Q: The target is holo-[acyl-carrier-protein] synthase: MNNYPKIIGIGIDIIEVTRIASSCQKWVDRFEQRIYTQKERNYCGEPPLRYQRLAARFAAKEATFKALGTGLINGMQWTDIEVLPDELGKPIITLLNETKRYAETIGVSEQMITLSHTNDYAVANVILFGYPSTIKT

The starting binder is a nanobody, numbered sequentially along its chain: QGQLVESGGGLVQPGGSLRLSCADAGSTFGDNSMAWYRQAPGKERELVARITSVGKTYYADFVKGRFTISRDNAKSTLYLQMNSLKPEDTAMYYCARDDLSGAEMKEYWGQGTRVTVSA

Here is the predicted structure of the unmutated complex.
């Protein structure tokens, strides 16, 4: 029997769209540049859909850190997690930079995401797959 | 607030140099964006430079090329190297840290260090 990848982590997050909208409006580029890649900011476009799309991506990044079990540690950035649609509009999550390197050290080889929202809330679920490894302290 | 301490200000002649430092006693220095702001008498506080936790920098148009922002995460210290100083650079200089908690951002400021550029 061949070795199958295992679930290494799962995370879920829900966020009020108005909390994201308020932070974007109050802090302008300072909030958005801290959290989102330029590609994500370009994709999310203009109101009215902008804040729902940003809120969903915020929830996705939170869910990813929960799935990793670390929160933000040494050198990890919110922008290390990028969520963009494929050709069919399906959300695809990409790990970058230090967050990608850490995920690889714990055996993550694939990540999957699903997003949903109402007018008021966005939710994301992230599952990390791969071949678990032991990390020495 | 209370954990950011600027130093290195003083009186300098036009064309001179100063290096400002900002020590951050808080545990989140390496995780957060840091910035220098200044406020001249009778003017609004304005951004001088910003540096991300991974070292990407942004400069206000009026200081680009003369000032260099840098950080030393091991020492939890932010720097501003100021060269070719002009009388117009006379201001109170503030260190700031942008903390993110959940979807809320908070901005923390030091007490400032005075820079005076005059003959």
């Amino acid at each position: 029997m061949n070795n199958y990848p295992k679930i290494i982590g799962i995370g879920i997050d829900i966020i009020e769209v108005t909390r994201i909208a308020s932070s974007c409006q109050k802090w302008v580029d300072r909030f958005e540049q801290r959290i989102y890649t330029q590609k994500e900011r370009n994709y999310c476009g203009e109101p009215p859909l902008r804040y729902q799309r940003l809120a969903a991506r915020f929830a996705a990044k939170e869910a990813t850190f929960k799935a990793l079990g670390t929160g933000l540690i040494n050198g990890m950035q919110w922008t290390d997690i990028e969520v963009l649609p494929d050709e069919l509009g399906k959300p695809i999550i990409t790990l970058l930079n230090e967050t990608k390197r850490y995920a690889e050290t714990i055996g993550v080889s694939e990540q999957m995401i699903t997003l949903s929202h109402t007018n008021d809330y966005a939710v994301a679920n992230v599952i990390l797959f791969g071949y678990p490894s032991t990390i020495k302290t | 607030q209370g954990q950011l301490v600027e130093s290195g200000g003083g009186l300098v002649q036009p064309g001179g140099s100063l290096r400002l430092s900002c020590a951050d006693a808080g545990s989140t220095f390496g995780d957060n964006s840091m910035a220098w702001y200044r406020q001249a008498p009778g003017k609004e506080r304005e951004l001088v430079a910003r540096i991300t936790s991974v070292g990407k920098t942004y400069y206000a148009d009026f200081v680009k090329g003369r000032f260099t922002i840098s950080r030393d995460n091991a020492k939890s210290t932010l720097y501003l190297q100021m060269n070719s100083l002009k009388p117009e650079d006379t201001a109170m200089y503030y260190c700031a840290r942008d903390d993110l908690s959940g979807a809320e951002m908070k901005e923390y400021w030091g007490q400032g260090t005075r820079v005076t550029v005059s003959a």

A: Every structure described here, like every gain or loss in binding, is a computational estimate rather than a measurement.

Q: What does D98T/A103V do to the binder?

A: Predicted binding is sharply reduced. In the starting CDR3 loop, Asp98 forms a salt bridge with target Arg30, and Ala103 rests against target Arg19 and Phe58. Threonine removes the charge and valine adds branched bulk. Either could be responsible, as the mutant has no reliable modelled pose.

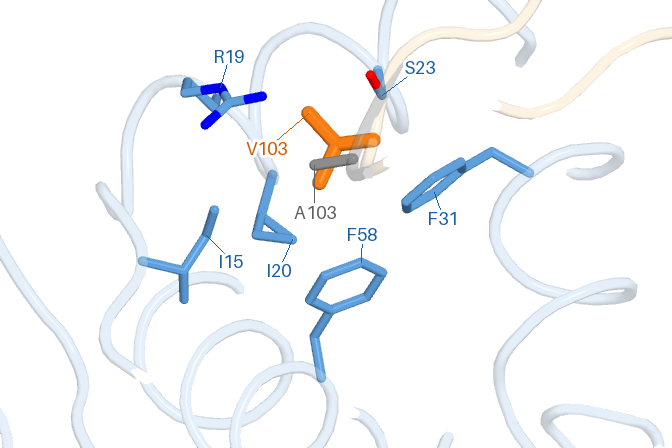
A103V beside target Arg19 and Phe58, with the old side chain gray, the new one orange and target residues blue. These views use one predicted model apiece and draw its polar contacts as dashes; some don't hold up in repeat predictions, and the text doesn't count them.

Q: How about D31W/M105L?

A: It scores far below the start. Binder Met105 lies against target Trp27, Arg30 and Phe31, while Asp31 in CDR1 makes a backbone hydrogen bond to target Arg34. Leucine may fit less well than flexible methionine, or tryptophan may be too large, but the new contacts are uncertain.

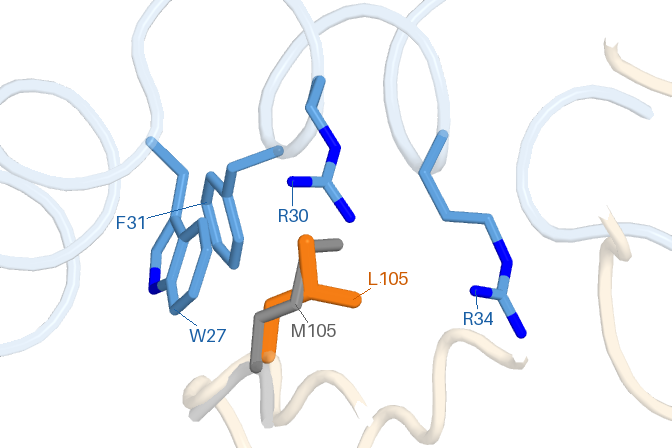
M105L with target Trp27, Arg30, Phe31 and Arg34.

Q: And A103D/E107W?

A: This pair is expected to hurt badly. Binder Glu107 touches target Trp27 and forms a salt bridge with Arg30, which tryptophan cannot keep. Aspartate at 103 would also bring a charge near target Phe58. Both are plausible costs, though no dependable pose emerges.

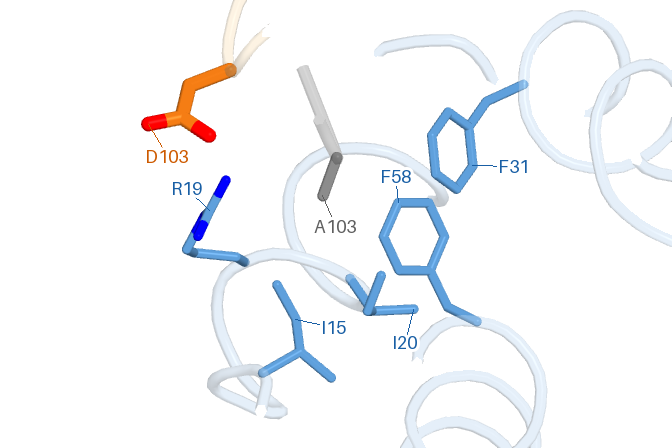
A103D overlaid on the earlier design's pose, near target Arg19 and Phe58.

Q: What happens with G30A/A103P?

A: Predicted binding falls steeply. Binder Gly30 has no consistent target contact, whereas Ala103 makes a backbone hydrogen bond to target Ser23. Both substitutions restrict backbone freedom, but the mutant cannot be placed reliably, and neither can be singled out.

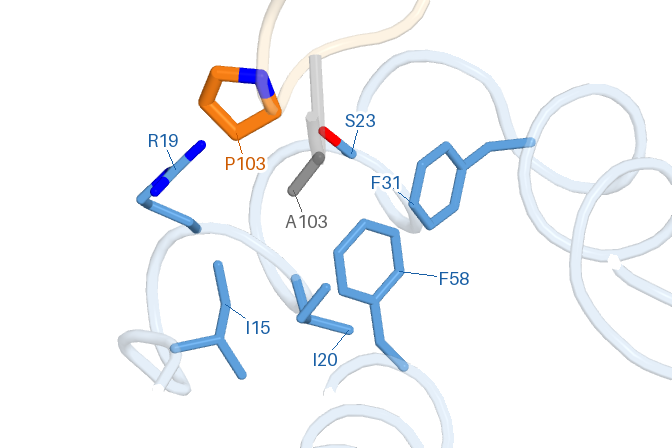
A103P overlaid on the earlier design's pose, near target Ser23 and Phe58.

Q: What about D31I/S53N?

A: Predicted binding is greatly improved, and this mutant becomes the running best. Binder Ile31 keeps the backbone hydrogen bond to target Arg34 and adds packing against Leu72 and Ile73, a loop patch that plausibly prefers a hydrophobic partner. In CDR2, Ser53 bonded to target Gln77, while Asn53 bonds to the backbone of target Met76. Elsewhere, binder Gly102 gains a backbone hydrogen bond to target Arg19, and binder Ala103 reaches target Ile15. The gain belongs to the pair, and both carry forward.

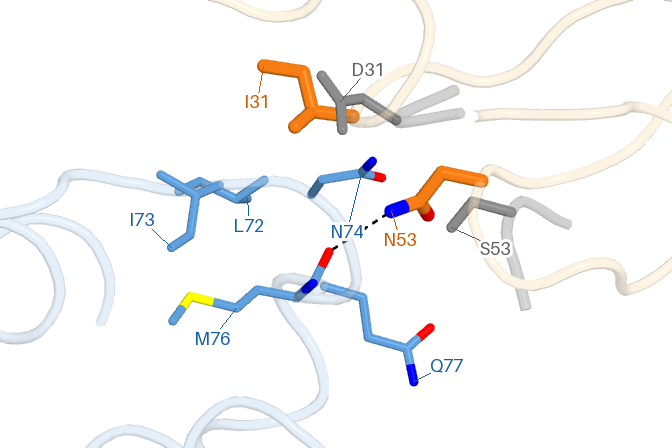
D31I/S53N with target Leu72, Ile73, Met76 and Gln77.

Q: How does N32E/M105F fare on that background?

A: It is computed to be strongly unfavorable. Binder Asn32 hydrogen-bonds to target Arg34, and binder Met105 sits against target Trp27 and Phe31. A rigid ring may not fit where methionine does, but without a trustworthy pose the glutamate is equally suspect.

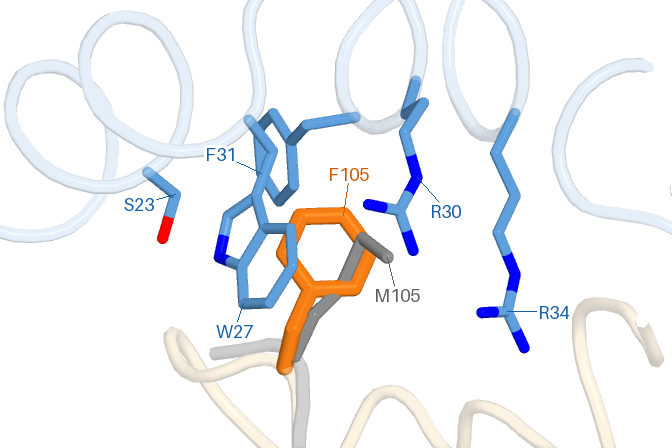
M105F overlaid on the earlier design's pose, near target Trp27, Arg30 and Phe31.

Q: And G30H/N32E?

A: This scores far below the running best. Binder His30 only grazes target Asn74, as glycine did, and Glu32 replaces the hydrogen bond to target Arg34 with a salt bridge. Those contacts do not explain the loss. Both mutants carrying Glu32 fare poorly, so its salt bridge may not repay the cost of stripping water from a charge.

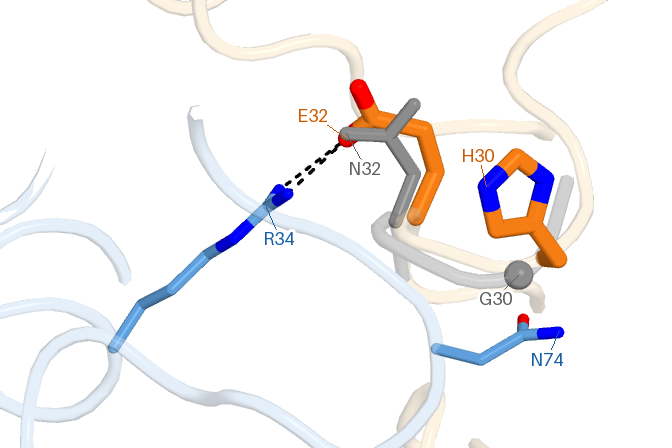
G30H/N32E with target Arg34 and Asn74.

Q: What comes of V54H/D99W?

A: The pair is predicted to diminish binding severely. Binder Val54 leans on target Gln77, and binder Asp99 just brushes target Arg34. Larger rings might crowd the interface or reshape the loops, though where they would sit is unresolved.

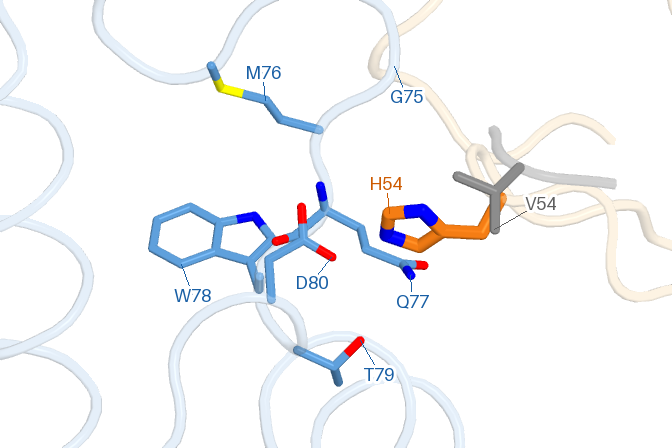
V54H overlaid on the earlier design's pose, near target Gly75, Met76 and Gln77.

Q: What about K56S/A103P?

A: Predicted binding is much reduced. Binder Lys56 makes no lasting target contact, while Ala103 nestles against target Ile15 and Phe58. The mutant has no credible pose, and the old contacts leave the cause open.

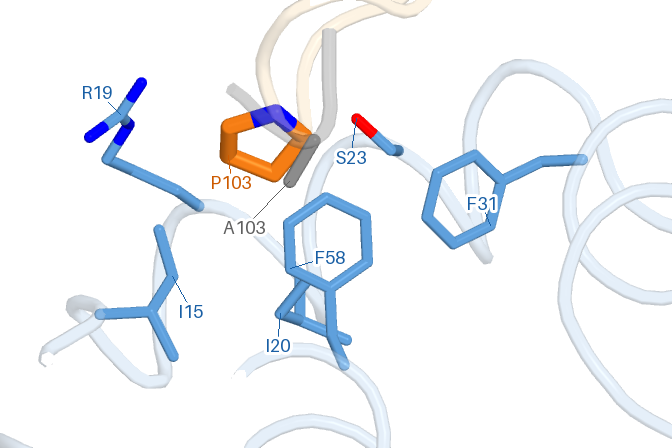
A103P with target Ile15, Ser23 and Phe58.

Q: How does G30S/R50Q compare?

A: It scores below the running best. Binder Ser30 packs against target Asn74, which glycine hardly reached, and binder Asn73 gains a hydrogen bond to the same residue. Replacing Arg50 in CDR2 removes a positive charge near target Arg30, but also the packing against it, and binder Leu100 loses contact with target Arg34. The lost packing may outweigh the relief from repulsion.

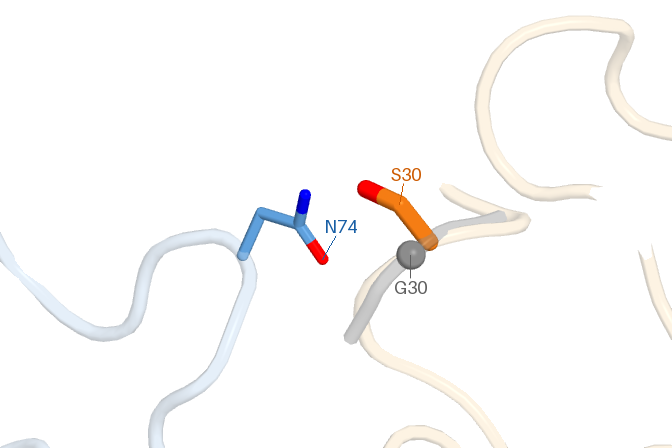
G30S with target Asn74.

Q: And A103W/E107Q?

A: This is expected to hurt considerably. Tryptophan may overfill the space binder Ala103 occupies by target Ile15 and Phe58, and neutral glutamine cannot keep the salt bridge from binder Glu107 to target Arg30. No reliable pose is available to check either idea.

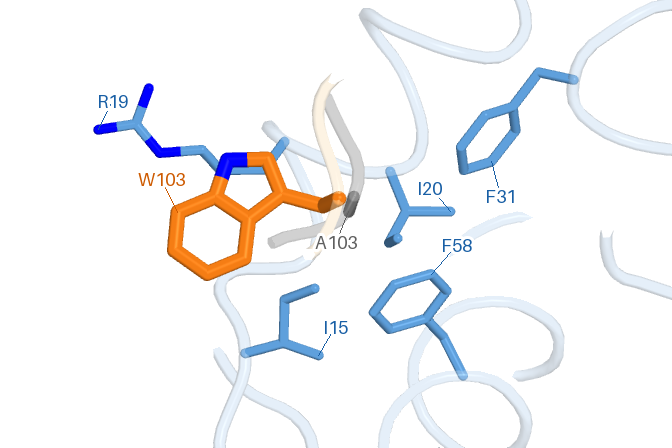
A103W with target Ile15, Phe31 and Phe58.

Q: What does I31D/E107R do?

A: It is computed to be highly unfavorable. Restoring binder Asp31 removes the hydrophobic partner of target Leu72 and Ile73, and Arg107 puts a positive charge where glutamate paired with target Arg30. Both could contribute, although the mutant's placement is uncertain.

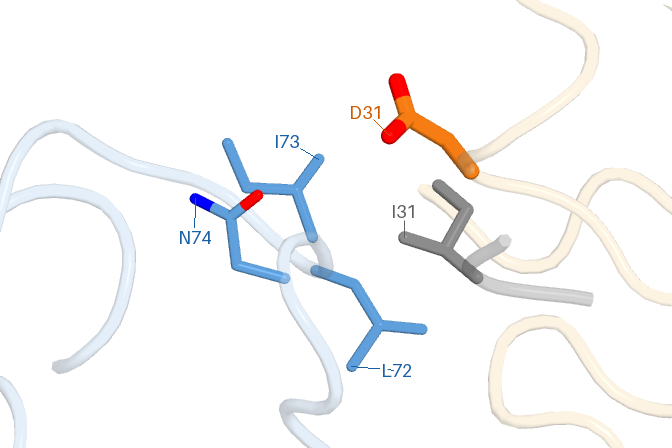
I31D with target Leu72, Ile73 and Asn74.

Q: How about V54H/A103L?

A: Predicted binding drops sharply. Both substitutions enlarge binder residues already in contact, Val54 with target Gln77 and Ala103 with target Ile15 and Phe58. Crowding is a reasonable guess, but the new contacts cannot be read with confidence.

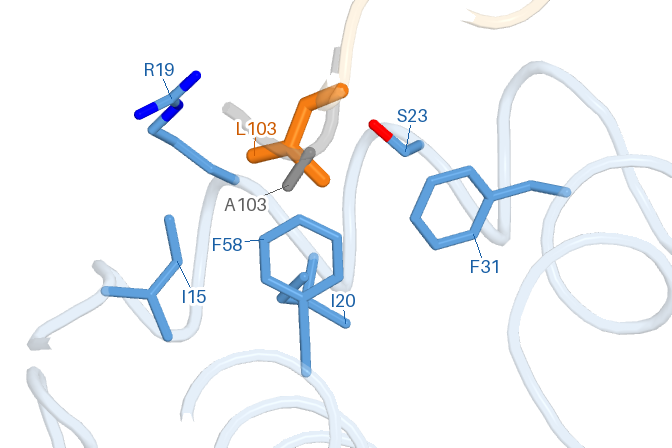
A103L with target Ile15, Ile20 and Phe58.

Q: And V54T/A103P?

A: It scores far below the running best. Threonine resembles binder Val54 in shape but adds a hydroxyl to a side chain resting on target Gln77, while proline stiffens CDR3 near target Phe58. With no settled pose, their effects cannot be separated.

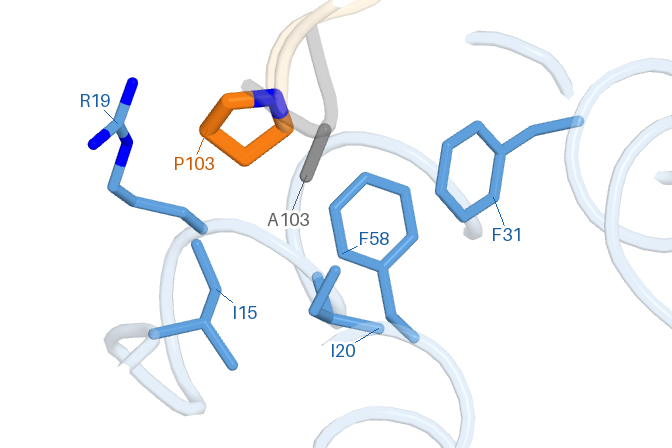
A103P with target Ile15, Phe31 and Phe58.

Q: What happens with S33Y/A103P?

A: The pair is predicted to boost binding, and both substitutions join the running best. In CDR1, Tyr33 packs against target Arg34, which serine scarcely touched. Binder Pro103 keeps alanine's contacts with target Ile15, Phe58 and Ser23 and adds Arg19, Ile20 and Phe31, suggesting that its compact ring fills a largely hydrophobic pocket. In exchange, binder Ile31 and Gly102 lose their backbone hydrogen bonds, and Leu100 loses touch with target Ile35. Proline fared poorly alongside G30A, K56S and V54T, so any benefit from it seems to depend on the accompanying substitution.

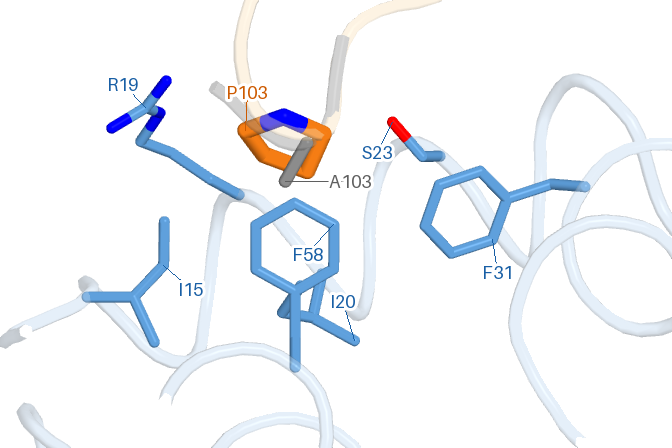
A103P with target Ile15, Arg19, Ile20, Ser23, Phe31 and Phe58.

Q: What about T28N/Y33D?

A: Predicted binding is heavily reduced. Binder position 28 has no stable target contact before or after. Asp33 still lies against target Arg34, but neighboring binder Asn32 loses its hydrogen bond to that arginine. An aromatic face may suit this spot better than an opposite charge.

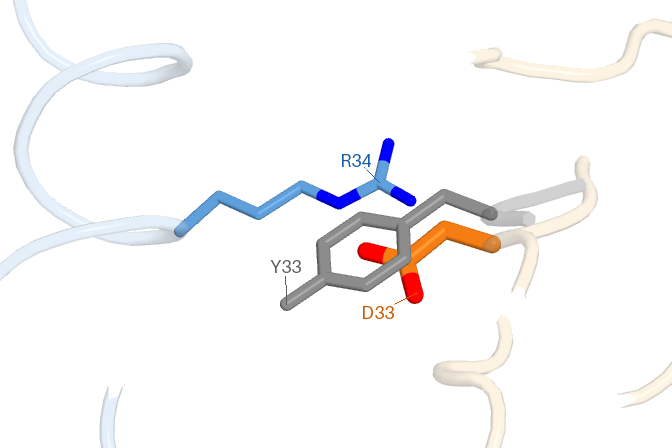
Y33D with target Arg34.

Q: How does Y33F/E107H fare?

A: It is expected to hurt greatly. Phenylalanine keeps the ring that binder Tyr33 lays against target Arg34 but drops the hydroxyl, and histidine gives up the negative charge that binder Glu107 offers target Arg30. Losing that salt bridge would fit the other results at 107, but the pose is unreliable and the hydroxyl could matter too.

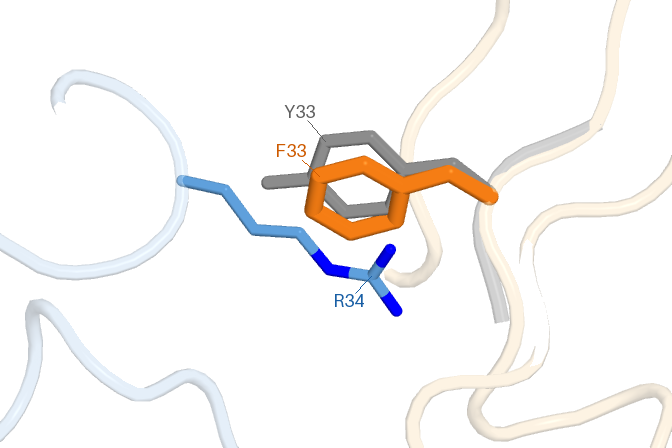
Y33F overlaid on the earlier design's pose, near target Arg34.

Q: And G30E/G102A?

A: This mutant scores far below the running best. Both binder glycines only skimmed the target. Glu30 now packs against target Asn74, while Ala102 meets target Phe58 and Trp78 and makes a backbone hydrogen bond to Arg19. Binder Ile31 also regains its bond to target Arg34. These added contacts do not account for the loss; perhaps one or both loops need glycine's flexibility.

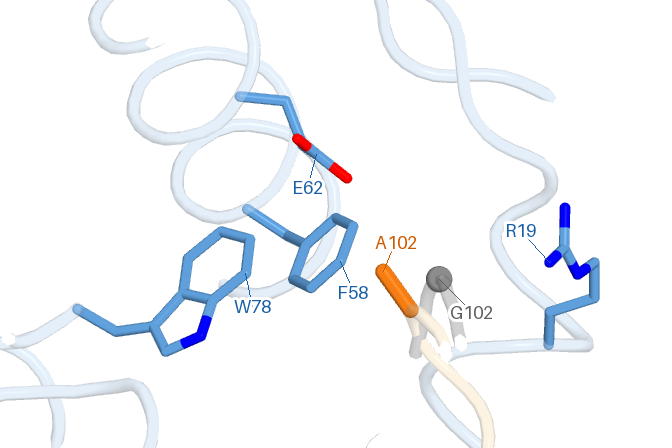
G102A with target Arg19, Phe58, Glu62 and Trp78.

Q: Which design comes out best overall?

A: The one carrying D31I/S33Y/S53N/A103P. Its predicted binding is far above that of the start, and its interface is modelled with moderate confidence.

Its sequence is: QGQLVESGGGLVQPGGSLRLSCADAGSTFGINYMAWYRQAPGKERELVARITNVGKTYYADFVKGRFTISRDNAKSTLYLQMNSLKPEDTAMYYCARDDLSGPEMKEYWGQGTRVTVSA

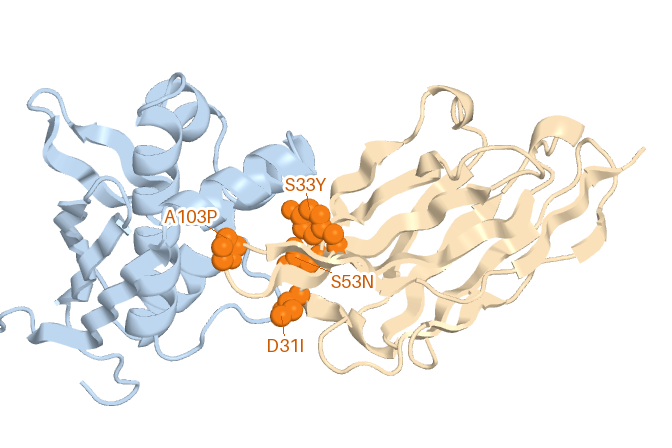
The whole final complex, with the target pale blue, the binder pale orange and the side chains that differ from the start as orange spheres.

Q: What does this target want from a binder?

A: The predictions favor a hydrophobic CDR3 flanked by acidic side chains. Binder Leu100 and Met105 cover an aromatic surface made of target Trp27, Phe31 and Trp78, and a compact residue at 103 fits by target Ile15 and Phe58, with proline favored only in the company of Tyr33. Binder Asp98 and Glu107 pair with target Arg30, and binder Glu104 with target Arg19.

In CDR1, they favor hydrophobic Ile31 against target Leu72 and Ile73, with neutral Asn32 and aromatic Tyr33 engaging target Arg34. In CDR2, Asn53 offers a hydrogen bond to the backbone of target Met76, and small, nonpolar Val54 rests on target Gly75 and Gln77.

They disfavor binders that give up the acids at 98 or 107, put acids at 32 or 33, place branched, bulky or charged residues at 103, or replace Gly30, Val54, Gly102 or Met105. Because every substitution comes paired with another, these preferences are inferences, and extra contacts alone do not guarantee better predicted binding.